Mutating a minibinder against a Populus Bet v I family protein

The target is a Bet v I/Major latex protein domain-containing protein from Populus.

Target sequence: MTYSKSIETKLNGATPDQFYKIFREQASLLRGICGDIVNDIQLADGTKTWKAAPGNRKWIHYSIAPSGNVMKVKDEVETVDDPTKTISFKVLTGAIRDNIIGFKLEVSDDNIARWTVAYTNVAPDDYLNLLESISKTVDNYYAQLN

Starting binder sequence: EEEEEEEAVLAYSGSPFAAARALIQRFRRARRSGDRRSRERVLQILLRLLERFRGDPDAREFLLSLKEKMFDPSQ

Predicted starting complex, target first:
């Protein structure tokens, strides 16, 4: 049985297009933008581009507050829908795979970034908080620069 | 003295990303103050970082993206 839970971040610095473009085409920048959270990010399994497209794969290494433990997740882009600024991913590998099977980004024209996590057992509040922190950090990056 | 502090930031950075974050704070101060000379120093530091880390594609891509955001005349 698959459940979902979402977390939303109000965008005050980034426009919806700026925020979406990071995940749509420029996830490589997350190591620089979110360096305290994203320790490393690499293309995987023969994927050659950071442009999101179904089948493209990457590894992300997260630092989890407050312990500082590293969580390694391999994901694959499942769908991309540019008119709705939506990207879905499935989780392929990592300790979280037993519970977390996928996640989705939706960026609304009303300046809301929503992450939705699909899970099978335990509500993934730590992972949702991690995604929220990434969203706030990306938003703040654009607030500092815009 | 500020020039020595600037070079210390570049010299003691263990990461081009950490150096870039410090540079963003200098950019914000320069923008708030309206000081054109301070803004020009930010650009010079950024160009030095780009040269220093030119052999690191991830760092180079990030620093170029940052330069575009800071100094793109279309903004």
């Amino acid at each position: 049985m698959t459940y979902s839970k979402s977390i939303e971040t109000k965008l005050n610095g980034a426009t919806p297009d700026q925020f979406y473009k990071i995940f749509r085409e420029q996830a490589s920048l997350l190591r620089g933008i979110c360096g305290d959270i994203v320790n490393d990010i690499q293309l995987a399994d023969g994927t050659k581009t950071w442009k999101a497209a179904p089948g493209n794969r990457k590894w992300i290494h997260y630092s989890i507050a407050p312990s500082g433990n590293v969580m390694k997740v391999k994901d694959e882009v499942e769908t991309v829908d540019d008119p709705t600024k939506t990207i879905s991913f499935k989780v392929l590998t990592g300790a979280i795979r037993d519970n977390i099977i996928g996640f989705k980004l939706e960026v609304s024209d009303d300046n809301i970034a929503r992450w939705t996590v699909a899970y099978t057992n335990v509500a993934p509040d730590d992972y949702l908080n991690l995604l929220e922190s990434i969203s706030k950090t990306v938003d703040n990056y654009y607030a500092q620069l815009n | 003295e500020e020039e020595e502090e600037e070079e210390a930031v570049l010299a003691y950075s263990g990461s081009p990303f950490a150096a870039a974050r410090a540079l963003i704070q200098r950019f914000r101060r320069a923008r708030r103050s309206g000081d054109r000379r301070s803004r020009e120093r930010v650009l010079q530091i950024l160009l030095r970082l780009l040269e220093r880390f030119r052999g690191d594609p991830d760092a180079r891509e990030f620093l170029l993206s940052l330069k575009e955001k800071m100094f793109d005349p279309s903004q």

All structures and outcomes here come from computed predictions, and none from measurements.

The first trial is E61S, which I'd call a heavy loss for predicted binding. In the starting design, E61 on the binder's fourth helix hydrogen-bonds to target S28 and lies against target L29. With serine there, the model can no longer place the binder reliably, so there are no new contacts to read. One plausible inference is that serine is too short to reach across to this target helix. The starting sequence remains the working design.

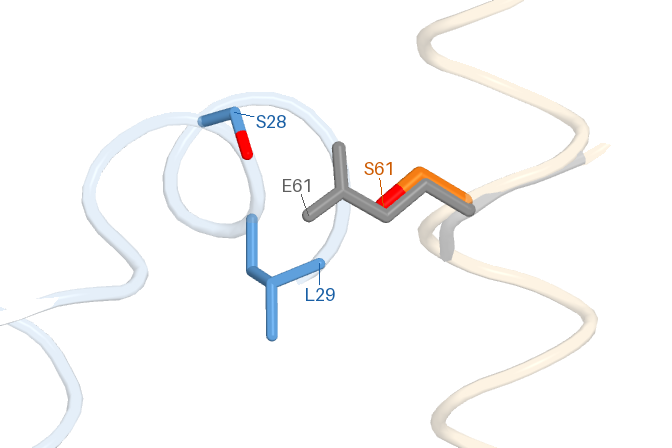
E61S beside target S28 and L29, with the old side chain in gray, the new one in orange and target residues in blue. Dashes in these pictures mark polar contacts in a single prediction; the description keeps to bonds found in a majority of the models.

Bearing S65H, the binder is predicted to bind much more strongly. Position 65 lies one turn further along the same helix, where serine touches only target L29. Histidine keeps that contact and also reaches target Y141 and Y142, resting against them and hydrogen-bonding to both. Its flat ring offers a packing surface as well as nitrogens that can donate or accept hydrogen bonds, which probably suits a site lined with tyrosines. S65H enters the working design.

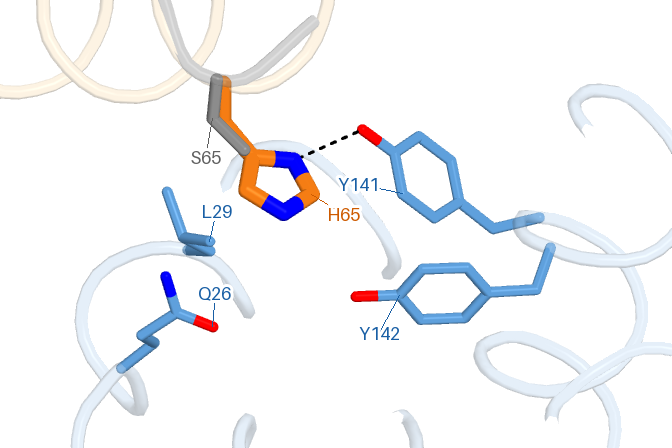
S65H with target Q26, L29, Y141 and Y142.

Following F62P, predicted binding is far weaker. The binder's F62, also on the fourth helix, sits against target G32, I33 and Y141, and the proline variant has no trustworthy placement on the target. Proline removes the large hydrophobic ring, and it also lacks the backbone NH that a helix needs for its hydrogen bonding. Either could be responsible, and this trial cannot separate them. F62 stays.

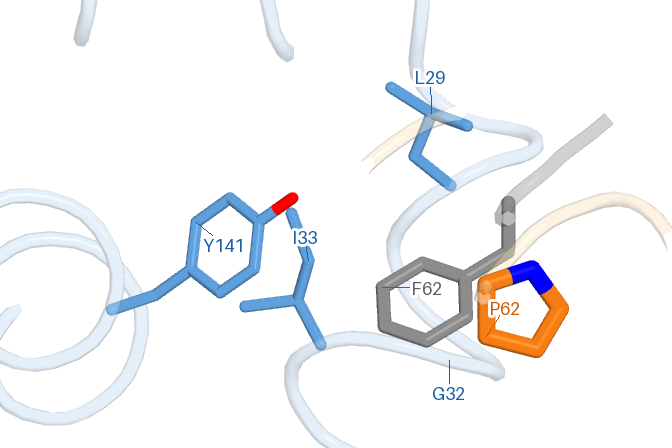
F62P, with the variant laid onto the earlier design's pose, near target L29, G32, I33 and Y141.

For F17Y, the computed result is tighter binding. On the binder's second helix, phenylalanine lies against target R31 and G32, and tyrosine does the same. Elsewhere, the salt bridge from binder D58 to target R31 disappears. Tyrosine preserves the ring and adds a hydroxyl that might be comfortable beside polar groups, but no new contact appears to account for the gain. F17Y is carried forward with S65H.

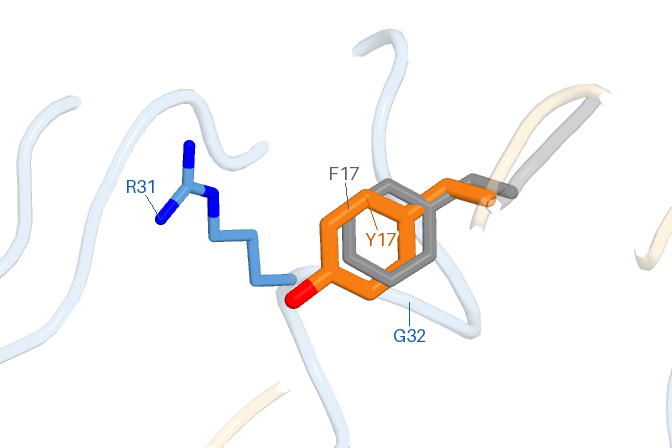
F17Y next to target R31 and G32.

With E5A, the model moves binding neither up nor down relative to the working design. Position 5 is on the binder's first helix, and neither glutamate nor alanine makes lasting contact with the target. Alanine is a good helix former, and losing a charge away from the interface seems to matter little. The mutation is not kept.

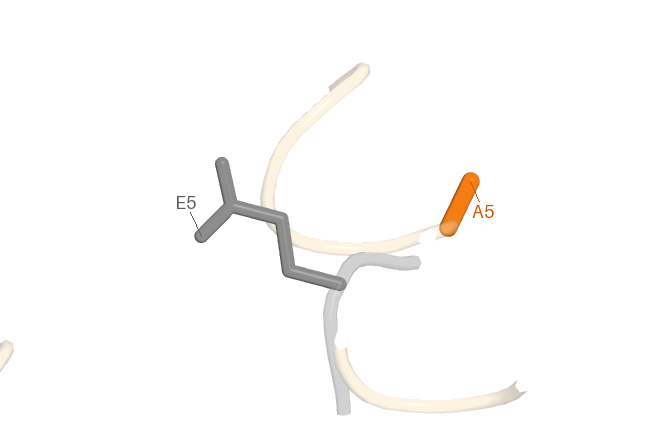
E5A, with no target residue close enough to be drawn.

Next is H65R, and I'd call it a severe setback for predicted binding. The binder's histidine nestles among target L29, Y141 and Y142, with a hydrogen bond to Y141 in this comparison. With arginine, no dependable complex emerges. Arginine can donate hydrogen bonds too, but it is long, flexible and positively charged, so the site may call for a compact ring rather than just any polar group. The working design keeps H65.

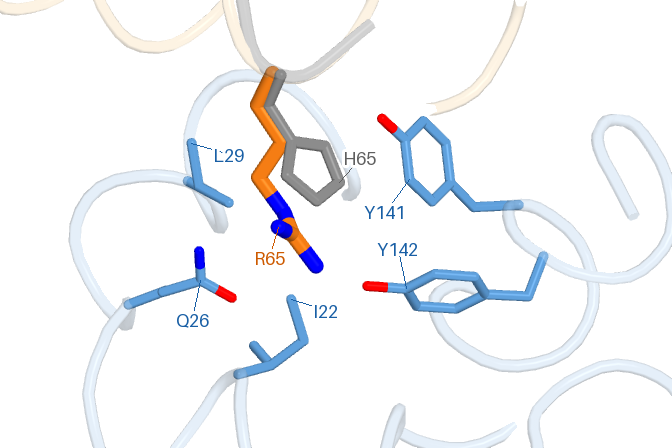
H65R, with the variant laid onto the earlier design's pose, among target I22, Q26, L29, Y141 and Y142.

Carrying F62M, the binder is expected to bind much less strongly. Methionine still touches target G32, I33 and Y141, but it misses L29, which phenylalanine reaches here, and binder K69 loses touch with target Y142. Methionine is hydrophobic and sits well in helices, so helix disruption cannot be the whole story at this position. What both replacements lack is a broad, rigid aromatic ring, which probably fits well over the surface left open by the target's glycine. F62 is retained.

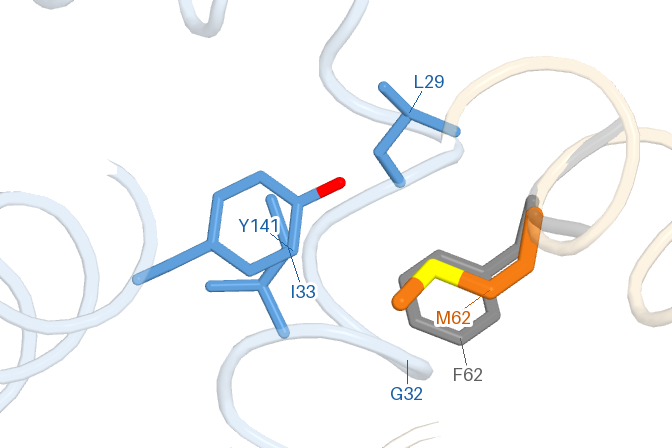
F62M with target L29, G32, I33 and Y141.

After E61K, the binder is predicted to bind about as strongly as before. The glutamate's hydrogen bond to target S28 is gone, and lysine only grazes target S28, L29 and W50. Since even a charge reversal is tolerated, neither the negative charge nor that hydrogen bond looks essential. Lysine and glutamate both have length that serine lacks, which may be what counts, although such faint contacts do not really explain the difference. E61 stays.

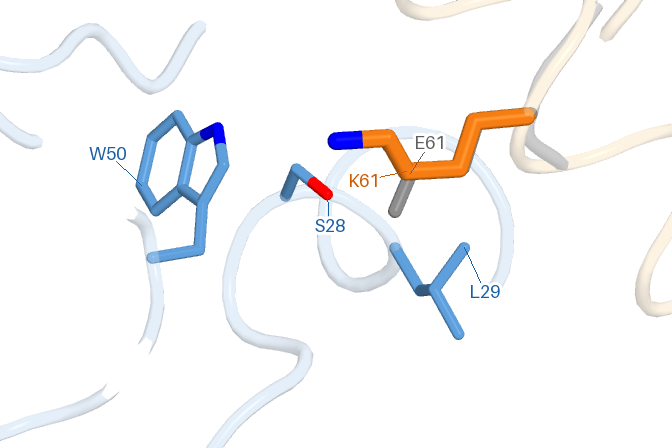
E61K near target S28, L29 and W50.

The calculation for R28I gives essentially unaltered binding. On the binder's second helix, arginine leans against target Q144, and isoleucine takes over that contact. Meanwhile binder Q25 loses its hydrogen bond to Q144, and binder K69 gains one to target N146. These shifts may offset each other, and the contact at position 28 appears not to need a charge. The working design is unchanged.

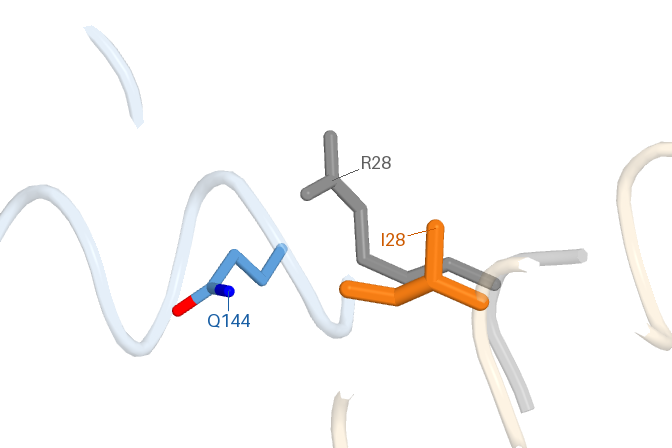
R28I beside target Q144.

After L66I, modelled binding moves downward from the working design. Leucine on the binder's fourth helix touches both Y141 and L145 of the target's C-terminal helix. Isoleucine holds only Y141, and binder F27 also loses its contact with L145. The two side chains have the same atoms, but isoleucine branches closer to the backbone, and that change of shape probably loosens the hydrophobic cluster around L145. L66 is kept.

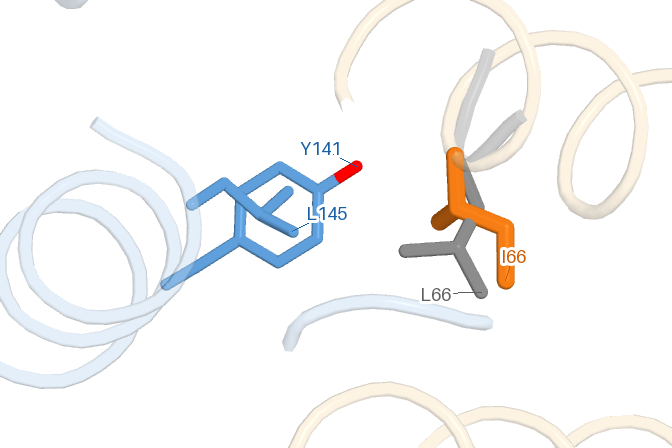
L66I with target Y141 and L145.

I'd rate D58I a winner for predicted binding. This aspartate on the binder's fourth helix has had no persistent target partner since its salt bridge disappeared with F17Y. Isoleucine settles against target S28, R31, I41 and W50. Binder Y17 shifts as well, leaving target R31 and gaining target I33, C34 and G35. The likely benefit is that an idle charge gives way to a nonpolar side chain able to cover the hydrophobic I41 and W50. D58I joins S65H and F17Y in the working design.

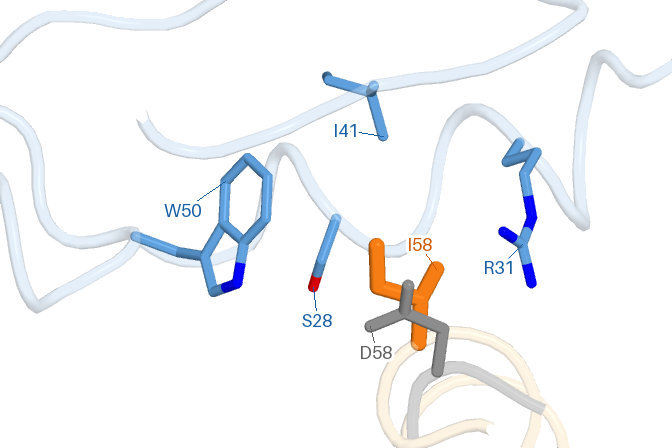
D58I among target S28, R31, I41 and W50.

Bearing F53H, the binder has about the same predicted binding strength. Position 53 is on the binder's third helix, and neither ring engages the target consistently. Binder F62 loses its contact with target L29 at no evident cost, which suggests that losing this contact is not enough to explain the F62M result. F53H is set aside.

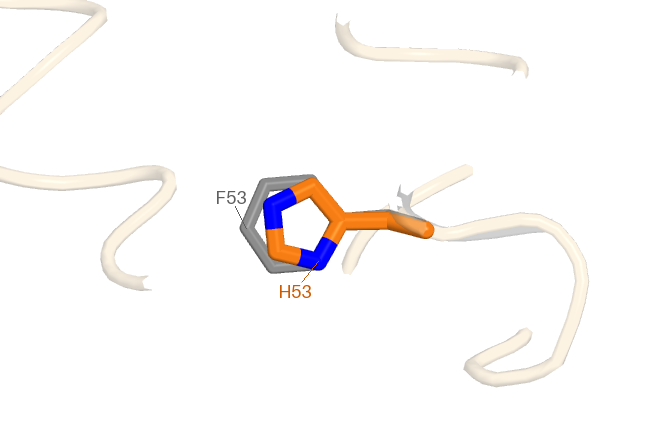
F53H, with no target residue near enough to be shown.

Following D35S, the binder is expected to hold the target as well as before. This position lies in a binder loop, where neither aspartate nor serine forms a stable contact with the target. Both are small, polar and common in loops, so the target probably sees little difference. D35 remains.

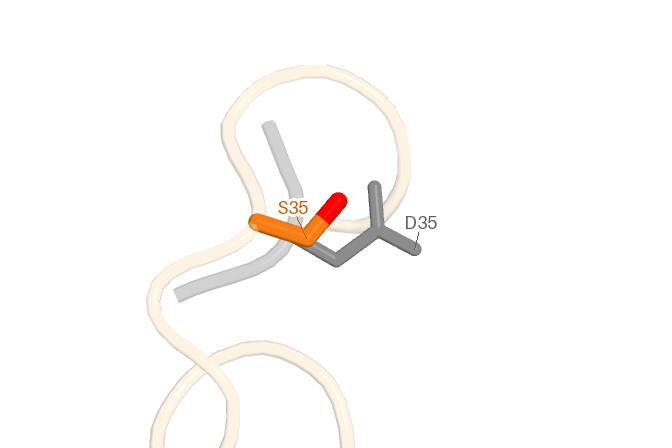
D35S, with no target residue within drawing distance.

For E2D, computed binding is effectively unchanged. The mutation shortens an acidic side chain at the start of the binder's first helix, and neither version has a regular partner on the target. The contact between binder F62 and target L29 drops out again, so it is probably a marginal one. E2D is not adopted.

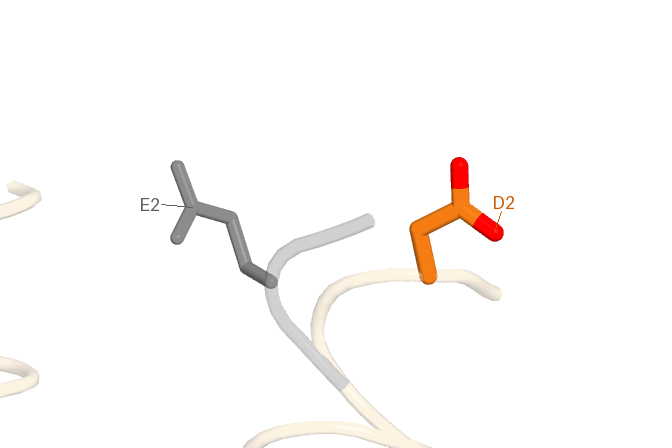
E2D, with the old binder laid onto the new pose and no target residue close enough to be drawn.

With H65Y, the model puts binding below that of the working design. Tyrosine still lies against target L29, Y141 and Y142 and hydrogen-bonds to Y142, but histidine's hydrogen bond to Y141 is lost. The penalty is smaller than for arginine. Taken together, serine, arginine and tyrosine suggest that a ring helps fill this site, and that histidine has the best size and placement of polar atoms to engage both target tyrosines. H65 stays.

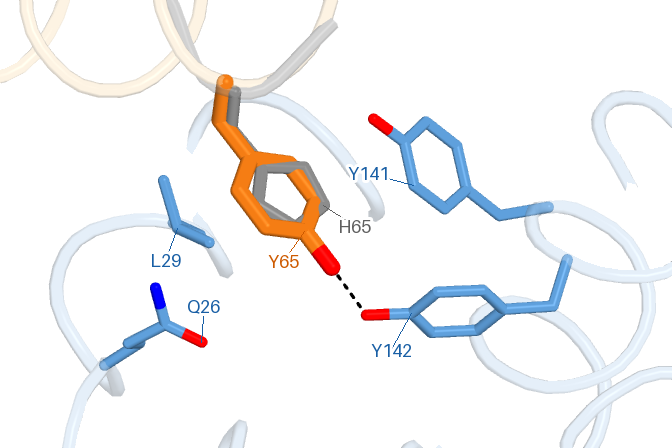
H65Y with target Q26, L29, Y141 and Y142.

I'd call S15D neutral for predicted binding. Neither residue at this binder loop position keeps hold of the target. Nearby, binder Y17 returns to target R31 and gives up target I33, C34 and G35. Y17 therefore seems to have two comparable resting places, which supports the inference that D58I helps mainly through the isoleucine's own contacts. S15D is not carried forward.

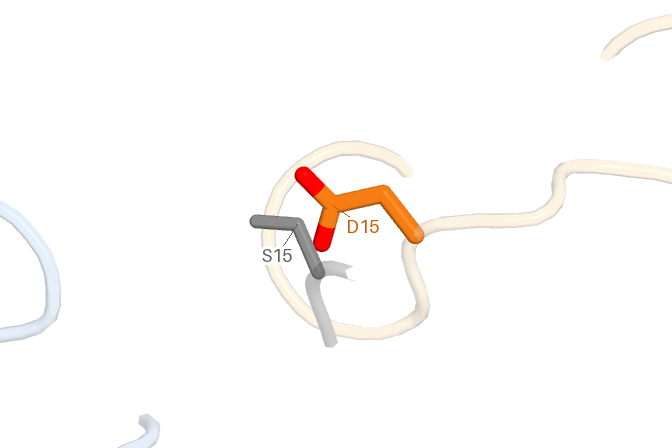
S15D, with no target residue close enough to appear.

Carrying E1G, the binder is predicted to bind with much the same strength. Its first residue makes no sustained target contact as either glutamate or glycine, and chain ends often tolerate such changes. Once more, binder F62 slips away from target L29 without apparent harm. The working design keeps E1.

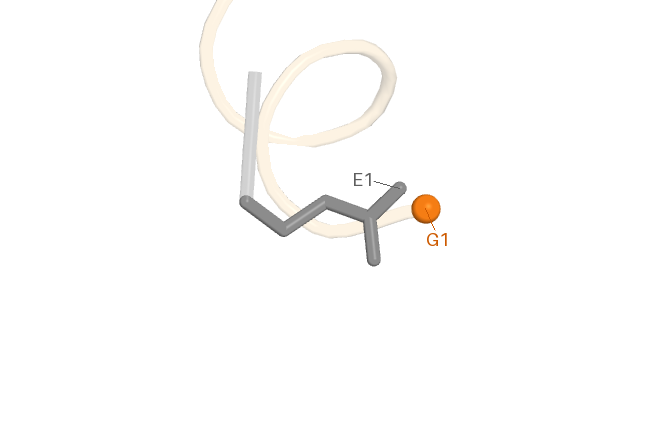
E1G, with the old binder laid onto the new pose and no target residue near enough to be shown.

Following R31Y, predicted binding stays about level. This is the binder's R31, on its second helix, which hydrogen-bonds to the backbone of target Q144 and L145. Tyrosine loses those bonds and forms no lasting contact in their place. Hydrogen bonds at an exposed edge compete with water, which may be why they can go at so little cost. The mutation is left out.

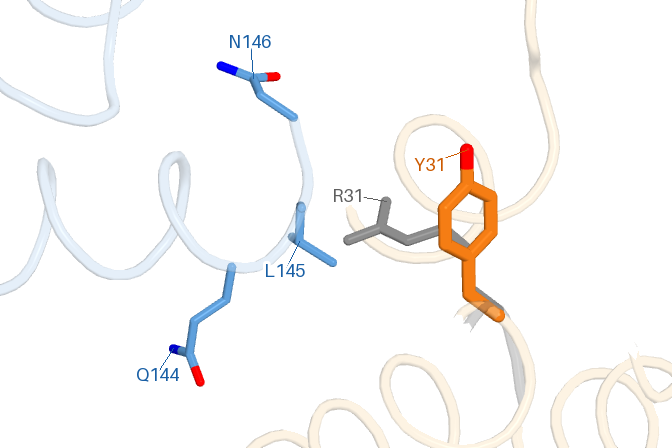
Binder R31Y near target Q144, L145 and N146.

The best design overall combines F17Y, D58I and S65H. It is predicted to bind far better than the starting design, and its interface is modelled with confidence.

Final binder sequence: EEEEEEEAVLAYSGSPYAAARALIQRFRRARRSGDRRSRERVLQILLRLLERFRGDPIAREFLLHLKEKMFDPSQ

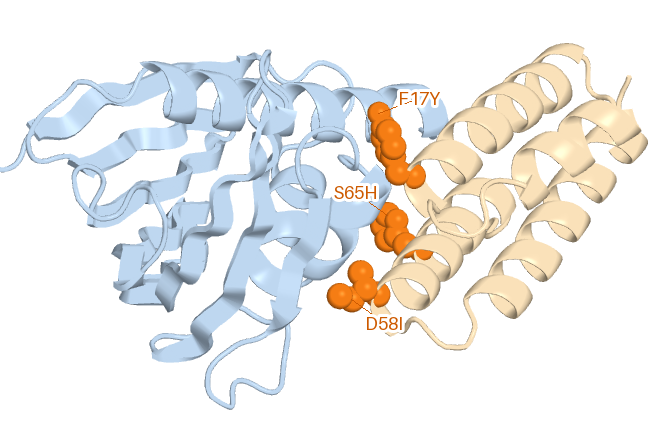
The whole final complex, with the target in pale blue, the binder in pale orange and the side chains that differ from the start as orange spheres.

For this target, the predictions favor a binder whose fourth helix spans the target's helical stretch from S28 to I33 and its C-terminal helix. Binder position 65 does best with histidine, hydrogen-bonded to target Y141 and Y142. Position 62 wants phenylalanine's ring over target G32, I33 and Y141, position 66 wants leucine to reach target L145, and position 58 gains from a hydrophobic isoleucine against target I41 and W50. On the second helix, tyrosine is preferred to phenylalanine at position 17, and in the final model it lies along target G32 to D36 and hydrogen-bonds to D36. Binder I24, F27, K69 and M70 also surround target L145, and binder D56 forms a salt bridge with target R31, though none of these is tested by mutation.

The predictions accept a long side chain of either charge at binder position 61, along with the changes tried at positions 28 and 31 and away from the interface. They disfavor serine at 61, proline or methionine at 62, serine, arginine or tyrosine at 65, and isoleucine at 66. At the center of this interface, they favor the particular shape of a side chain, and matching its general chemistry is not enough.